Client: The target is Peptidase M15A C-terminal domain-containing protein.

Its sequence: MIKTKNFNPETDIKLCCTCGETGCDKRSVKQMALNMLQRVRDEYGLPMTVTSGGRCPLHKSEKHRSVPADHQKCLGVDIRITGIAMGTKLAAIAGKCGFNAIAINLELGFIHLGYRPEVNKIVTWQY

The starting minibinder: NNLIFAFVLKNLPKPIAIILGRLDDKKKASYFAEIFIEGEKIANLKFDEKGATFEFEIDGYTVKITITPSIEDGKLIFEVDPKLEKN

Predicted starting complex, target first:
């Protein structure tokens, strides 16, 4: 069963691929990453709005990739942020909860929370 | 503009915030890192593509932070590798 207390792909469709392409499998964030996200929510203590979750290989942001990235692996989720203060608070909590691929896009107002189990370091990037 | 990042080490529950960015001018890419603990700046680093290592002691631990910049598909990426050792 893929859901947590505050995150349910059946009611929050952004946890799934919403690209609309023919052949989209509508893949959703895996239970492991959703559990990690729930731990972030519990510590953050305020509502968190998912803007993107799973992405099928046909998604416009994924189809150029020769190797699946966080969203395509269903181990990445984007959360709406209202500014850098919210973004940095969420980044700190997310790192504590196990996410290790974390980047803030202030222009579009979201934070990417990704999990890469093969990496022992924190990776962050500029959008 | 500047990338702001924060994290908490498992055995040291104090947030470490890092402001990262490029000081790039007309000739040579330069990078900077400002490191904060609980809002207090503890480091101001300037480094090139080789990266930087910064070490400090807090609450009986030695924290060593290695920062490595790179560019992939025209995007600036920082790998931040914090290590924690009990003194």

Consultant: Every structure and binding effect discussed here is a computer prediction, not a measurement.

Client: The first round makes L3V/L76E in the binder. What happens?

Consultant: Predicted binding is greatly improved, and this becomes the current lead. In binder strand 1, the smaller Val3 keeps leucine's contacts with target Thr124 and Trp125 and adds Gln126. In strand 7, Glu76 only grazes target Trp125, giving up leucine's packing and backbone hydrogen bond with Gln126. Among other shifts, binder Glu72 and Asp73 gain salt bridges to target Arg116 and Arg65. The replacements come together, so neither can take the credit alone.

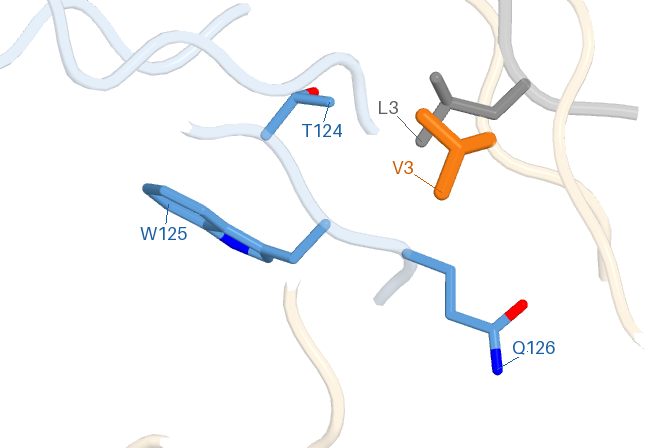
L3V beside target Thr124, Trp125 and Gln126, with the old side chain in gray, the new one in orange and target residues in blue. Each close-up shows one of several predicted models, with close polar atoms joined by dashes; the discussion ignores those that don't recur across predictions.

Client: What about V80I, in strand 7?

Consultant: It is expected to enhance affinity and is carried forward. Ile80 makes the same backbone hydrogen bond to target Ile122 as valine did. Elsewhere, binder Ala6 gains a backbone bond to target Ala92, while binder Ile77 leaves target Val123. Isoleucine adds a carbon and retains the branching that suits a strand, but its own contacts don't explain the gain.

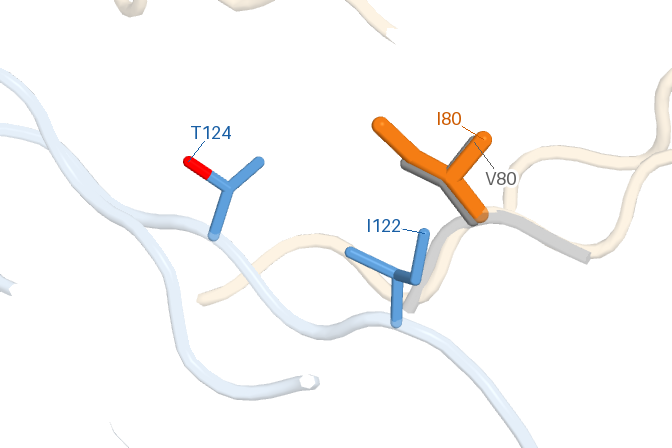
V80I with target Ile122 and Thr124.

Client: How does N2S do, in the binder's opening loop?

Consultant: Predicted binding is sharply reduced, so Asn2 stays. Asparagine and serine both merely brush target Gln126, and the contacts offer no explanation for so large a drop.

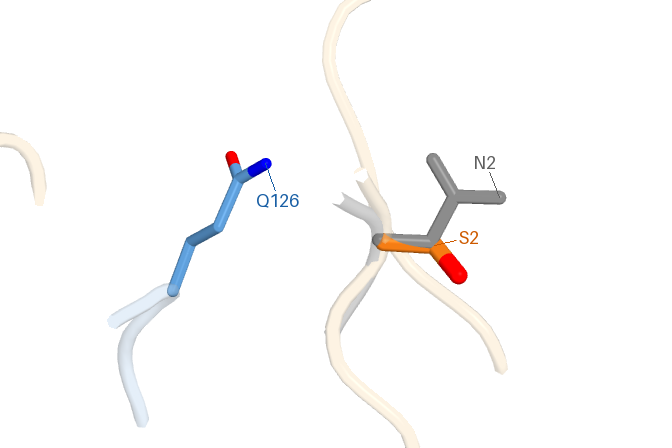
N2S next to target Gln126.

Client: The next round combines I4V/V8L/A17E. What is the result?

Consultant: Predicted binding is improved, and all three join the current lead. Val4, in strand 1, rests against target Ile84 as isoleucine did. In the following loop, Leu8 keeps valine's contact with target Ala92 but loses Lys96. Glu17, in strand 2, just reaches target Thr88, where alanine had no lasting contact. These modest changes don't reveal which replacement helps.

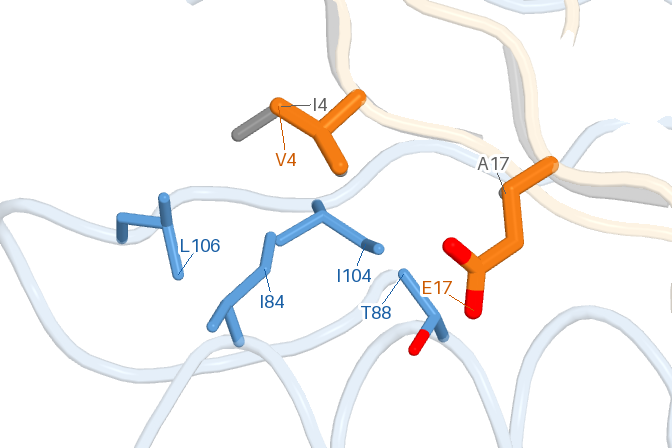
I4V and A17E among target Ile84, Thr88, Ile104 and Leu106.

Client: And E79A/D81E, both in strand 7?

Consultant: Predicted binding is essentially unchanged, and the pair is not kept. Ala79 loses glutamate's salt bridge to target Lys121 and its close fit against Lys121 and Val123. Meanwhile, binder Glu81 forms a salt bridge with that lysine, which Asp81 only leaned against. One acidic side chain may be standing in for the other.

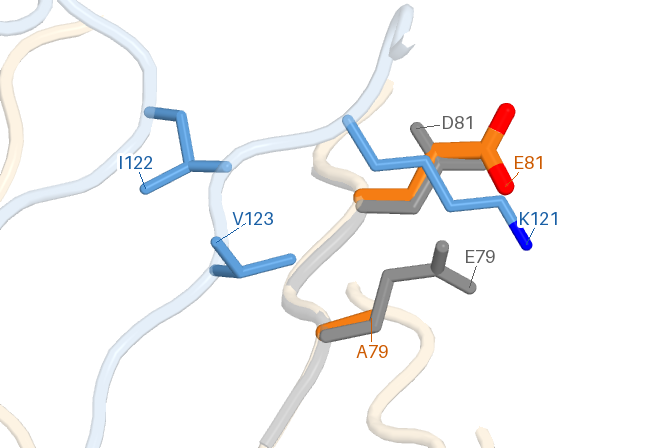
E79A/D81E near target Lys121, Ile122 and Val123.

Client: What does A6S do in strand 1?

Consultant: It is expected to reduce affinity greatly, so the current lead keeps alanine. Ala6 sets its methyl group against target Thr88 and shares a backbone hydrogen bond with Ala92. Serine instead hydrogen-bonds to the backbone of both target residues. A hydroxyl must shed water to enter an interface, and these bonds may not repay that cost.

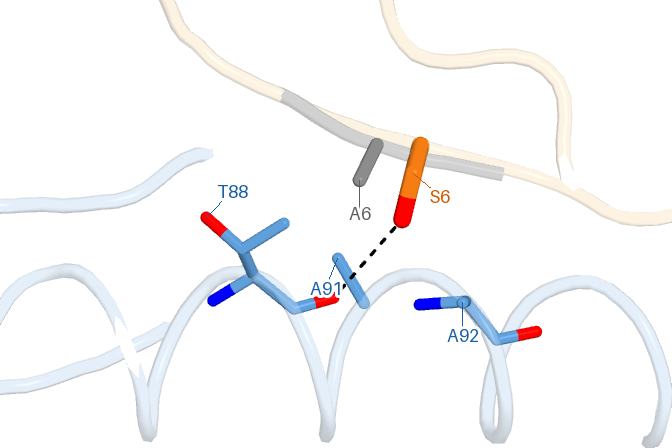
A6S with target Thr88, Ala91 and Ala92.

Client: And V3D, on the same strand?

Consultant: Predicted binding is much reduced, and Val3 stays. Valine lies against target Thr124, Trp125 and Gln126, whereas aspartate holds no stable contact. The binder shifts, and new contacts, including its Lys75 with target Tyr127, don't compensate. A short, charged side chain probably suits this site poorly, and aspartate also tends to disfavor strands.

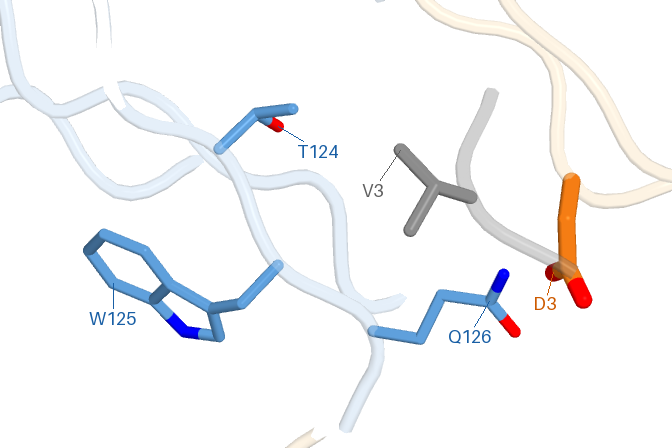
V3D alongside target Thr124, Trp125 and Gln126.

Client: N2S comes up again, now on a lead carrying I4V/V8L/A17E. How does it fare?

Consultant: Predicted binding is reduced, though less severely than before, and the replacement is dropped. Either residue again only skims target Gln126. Asparagine might favor a useful loop shape, but the contacts leave the cause open.

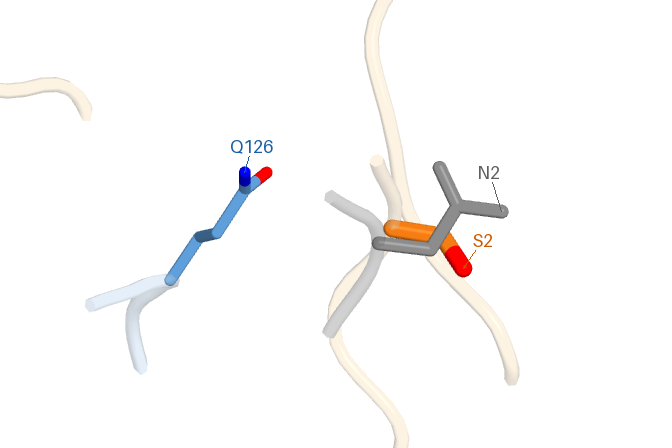
N2S and target Gln126.

Client: What comes of I77T, in strand 7?

Consultant: This replacement is expected to reduce affinity, so Ile77 remains. Threonine still meets target Trp125, and binder Glu76 even gains a backbone bond to target Gln126, although binder Glu79 loses target Val123. The smaller, more polar threonine is plausibly a poorer partner for the broad tryptophan ring.

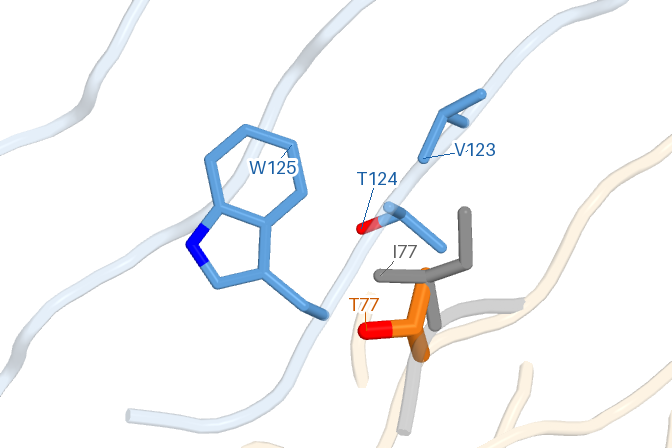
I77T beside target Val123, Thr124 and Trp125.

Client: How about N2S/I80W?

Consultant: Predicted binding is greatly reduced, and neither is kept. Trp80 retains the backbone bond to target Ile122, presses against that residue and adds a hydrogen bond to Thr124. But the binder moves: its Ser2 now brushes target Ile84 instead of Gln126, and its Val3 loses target Thr124, Trp125 and Gln126. The bulky ring may force that shift, though N2S is unfavorable alone, so the blame can't go to tryptophan with certainty.

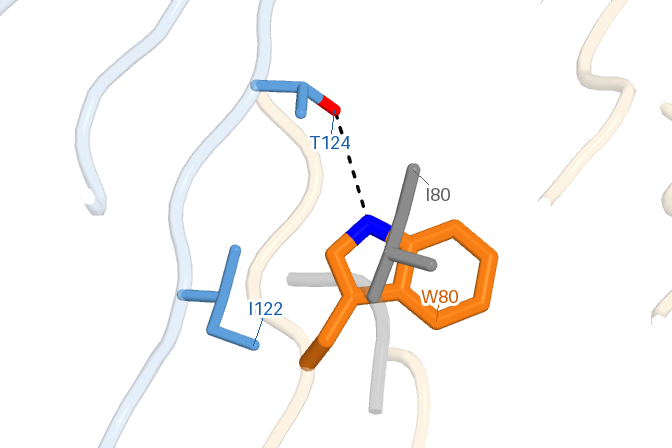
I80W with target Ile122 and Thr124.

Client: What is the prediction for F78N, in strand 7?

Consultant: Affinity is expected to fall, and Phe78 stays. The backbone hydrogen bond to target Thr124 survives with asparagine. The differences lie in binder strand 1, where Val3 loses target Thr124, Trp125 and Gln126, while Val4, Ala6 and Phe7 gain contacts. The phenyl ring may act indirectly, helping to position that strand.

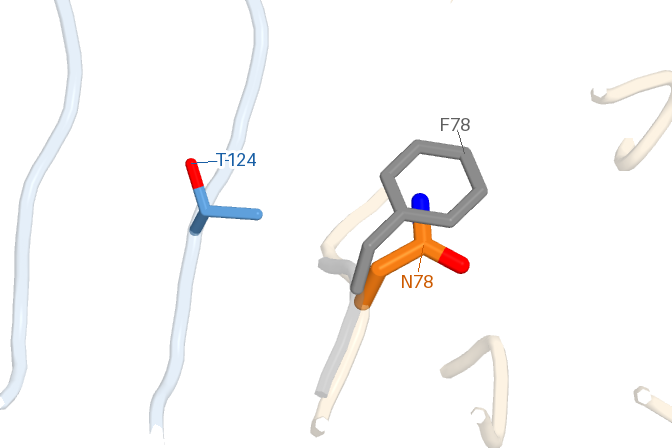
F78N next to target Thr124.

Client: And the round with A6G/E72F/K75E?

Consultant: Predicted binding is strongly reduced, leaving the current lead in place. Gly6 keeps the backbone bond to target Ala92 but has no methyl to offer Thr88. In strand 6, Phe72 forfeits glutamate's salt bridge to target Arg116. In strand 7, Glu75 grazes target His64, where lysine had no regular partner. Lost packing, a looser backbone and altered charges could each contribute, and this round can't separate them.

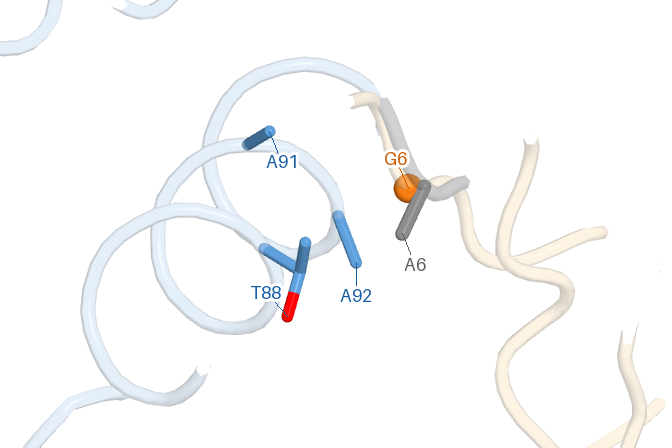
A6G near target Thr88, Ala91 and Ala92.

Client: What about A6M/E17H/E72N?

Consultant: The combination is expected to reduce affinity substantially and is set aside. Met6 lies against target Ala92 and Lys96 instead of Thr88, and its backbone bond moves from Ala92 to Lys96. His17 loses the faint contact with target Thr88, and Asn72 loses the bridge to target Arg116. Binder Val4, Phe5 and Leu8 also part from target Ile84, Ala91 and Ala92, respectively. Methionine may be too long to sit against this helix, though its effect isn't isolated.

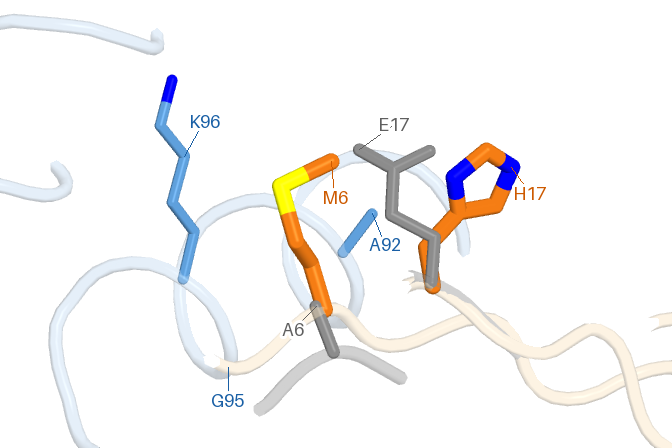
A6M and E17H with target Ala92, Gly95 and Lys96, the old binder overlaid on the new pose.

Client: How does F78V compare with the current lead?

Consultant: Predicted binding is reduced, so phenylalanine is retained. Val78 preserves the backbone bond to target Thr124, yet binder Val3 loses target Thr124 and Trp125. A polar and a nonpolar replacement have now both disturbed Val3, which suggests that the ring's size or shape matters beyond its hydrophobicity.

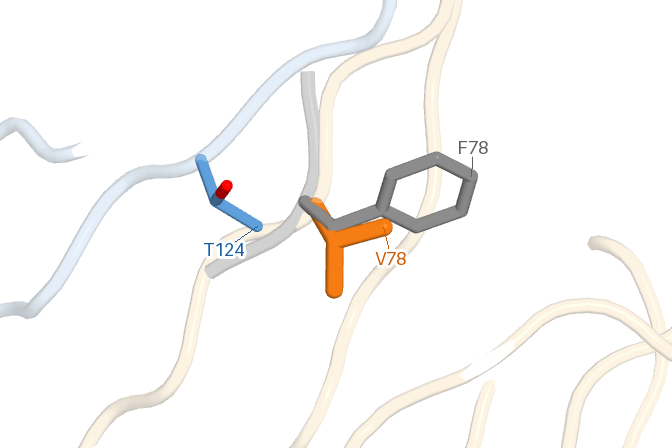
F78V beside target Thr124.

Client: E76L restores the starting residue in strand 7. What follows?

Consultant: Predicted binding is improved, making this the current lead. Where glutamate only skimmed target Trp125, Leu76 nestles against Gln126 and shares a backbone hydrogen bond with it. Binder Phe7 and Pro82 also gain contact with target Ile122, although binder Glu79 loses target Val123. Leucine may help the strand pair along more of the target's edge, and the first round's gain may have come despite L76E.

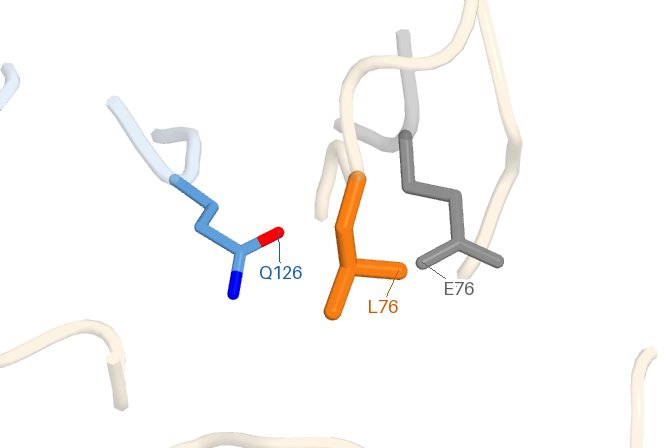
E76L with target Gln126.

Client: What does K75Q/I77L/D81Q do along that strand?

Consultant: It is expected to reduce affinity and is not carried forward. Gln75 meets target Trp125 and bonds to the backbone of Gln126, which lysine only brushed. Leu77 keeps target Trp125 and adds Val123, and Gln81 stays against target Lys121. Against those gains, binder Phe7 loses target Ile122, and a negative charge near Lys121 disappears. Either loss might matter, but the contacts give no clear answer.

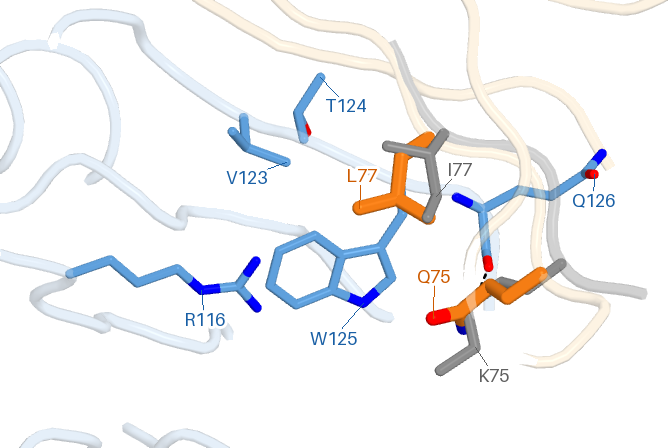
I77L and K75Q among target Arg116, Val123, Thr124, Trp125 and Gln126.

Client: And L8M, in the loop after strand 1?

Consultant: Predicted binding is about the same, and Leu8 stays. Both side chains rest on target Ala92, so this spot seems to accept either nonpolar shape.

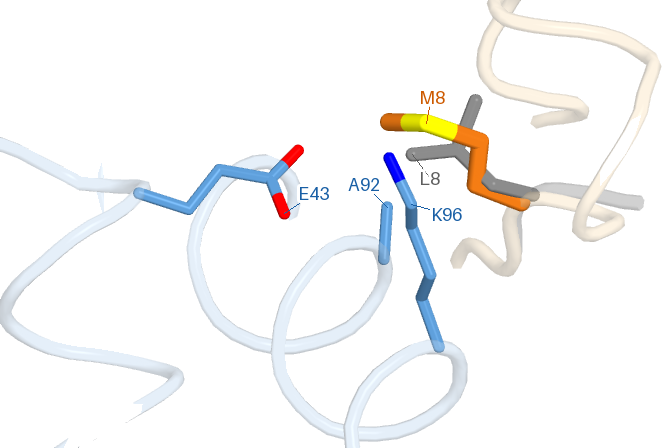
L8M near target Glu43, Ala92 and Lys96.

Client: What happens with V3E?

Consultant: A large reduction in affinity is expected, so valine is kept. Glu3 makes only glancing contact with target Ile104 and Gln126, in place of valine's fit against Thr124, Trp125 and Gln126. The binder shifts, separating its Ala6 from target Thr88 and its Pro82 from target Ile122. Since aspartate fares similarly, the likely problem is the charge more than the length.

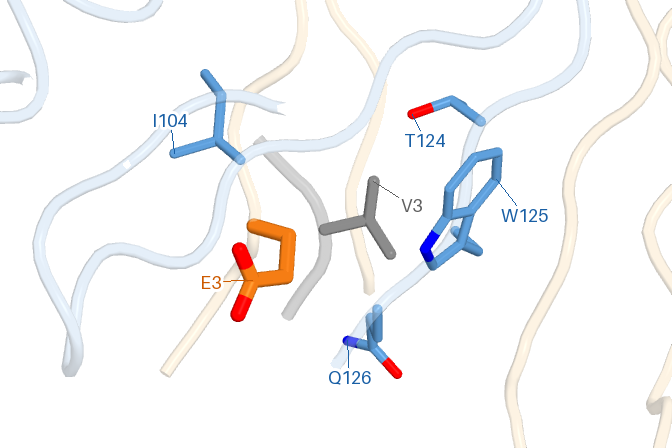
V3E with target Ile104, Thr124, Trp125 and Gln126.

Client: How does F5D fare, in strand 1?

Consultant: Predicted binding is greatly reduced, and Phe5 remains. Its ring spans target Ala91 on the helix and Ile102, Ile122 and Thr124 on the strands. Aspartate trades all that for a hydrogen bond to Thr124, and binder Leu8 gaining target Lys96 doesn't make up for it. The replacement probably leaves a largely hydrophobic pocket unfilled and puts a charge beside it.

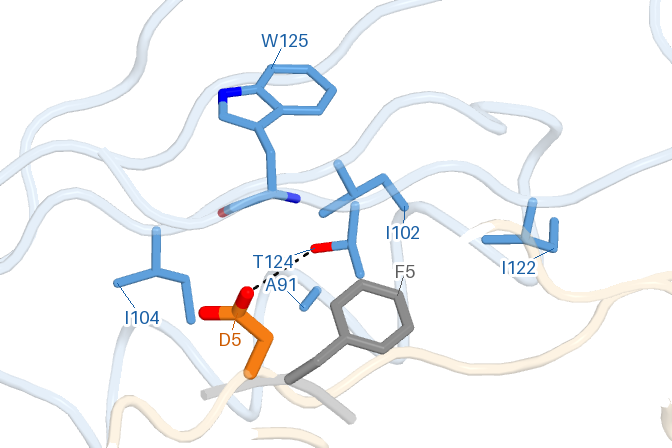
F5D among target Ala91, Ile102, Ile104, Ile122, Thr124 and Trp125.

Client: Which design ranks highest overall?

Consultant: The lead reached with E76L, whose predicted binding is greatly improved over the start and whose interface is modelled with confidence. It carries L3V/I4V/V8L/A17E/V80I, with position 76 back at leucine.

Its sequence: NNVVFAFLLKNLPKPIEIILGRLDDKKKASYFAEIFIEGEKIANLKFDEKGATFEFEIDGYTVKITITPSIEDGKLIFEIDPKLEKN

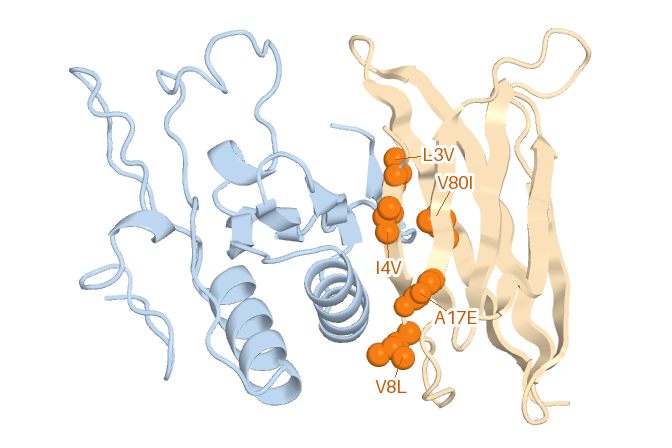
The final complex, with the target in pale blue, the binder in pale orange and side chains that differ from the start as orange spheres.

Client: So what does this target want from a binder?

Consultant: The predictions favor two binder strands working together. Strand 1 supplies nonpolar side chains of well-matched size: a compact valine at position 3 against target Thr124 through Gln126, phenylalanine at 5 between the target's helix and strands, and alanine at 6 against the helix. Nonpolar residues at 4 and 8 cover target Ile84 and Ala92, with some latitude at 8.

Strand 7 pairs its backbone with target Gln126, Thr124 and Ile122 through binder positions 76, 78 and 80, where leucine, phenylalanine and isoleucine are favored, respectively. Isoleucine at 77 suits target Trp125, and an acidic residue at either 79 or 81 can partner target Lys121.

The predictions argue against acidic residues at binder positions 3 and 5, serine at 2 or 6, threonine at 77 and smaller side chains at 78. Glycine or methionine at 6, tryptophan at 80 and removal of Glu72 are also suspect, though they appear only alongside other replacements. An added hydrogen bond is a poor trade in these models when it costs strand 1 its close nonpolar fit.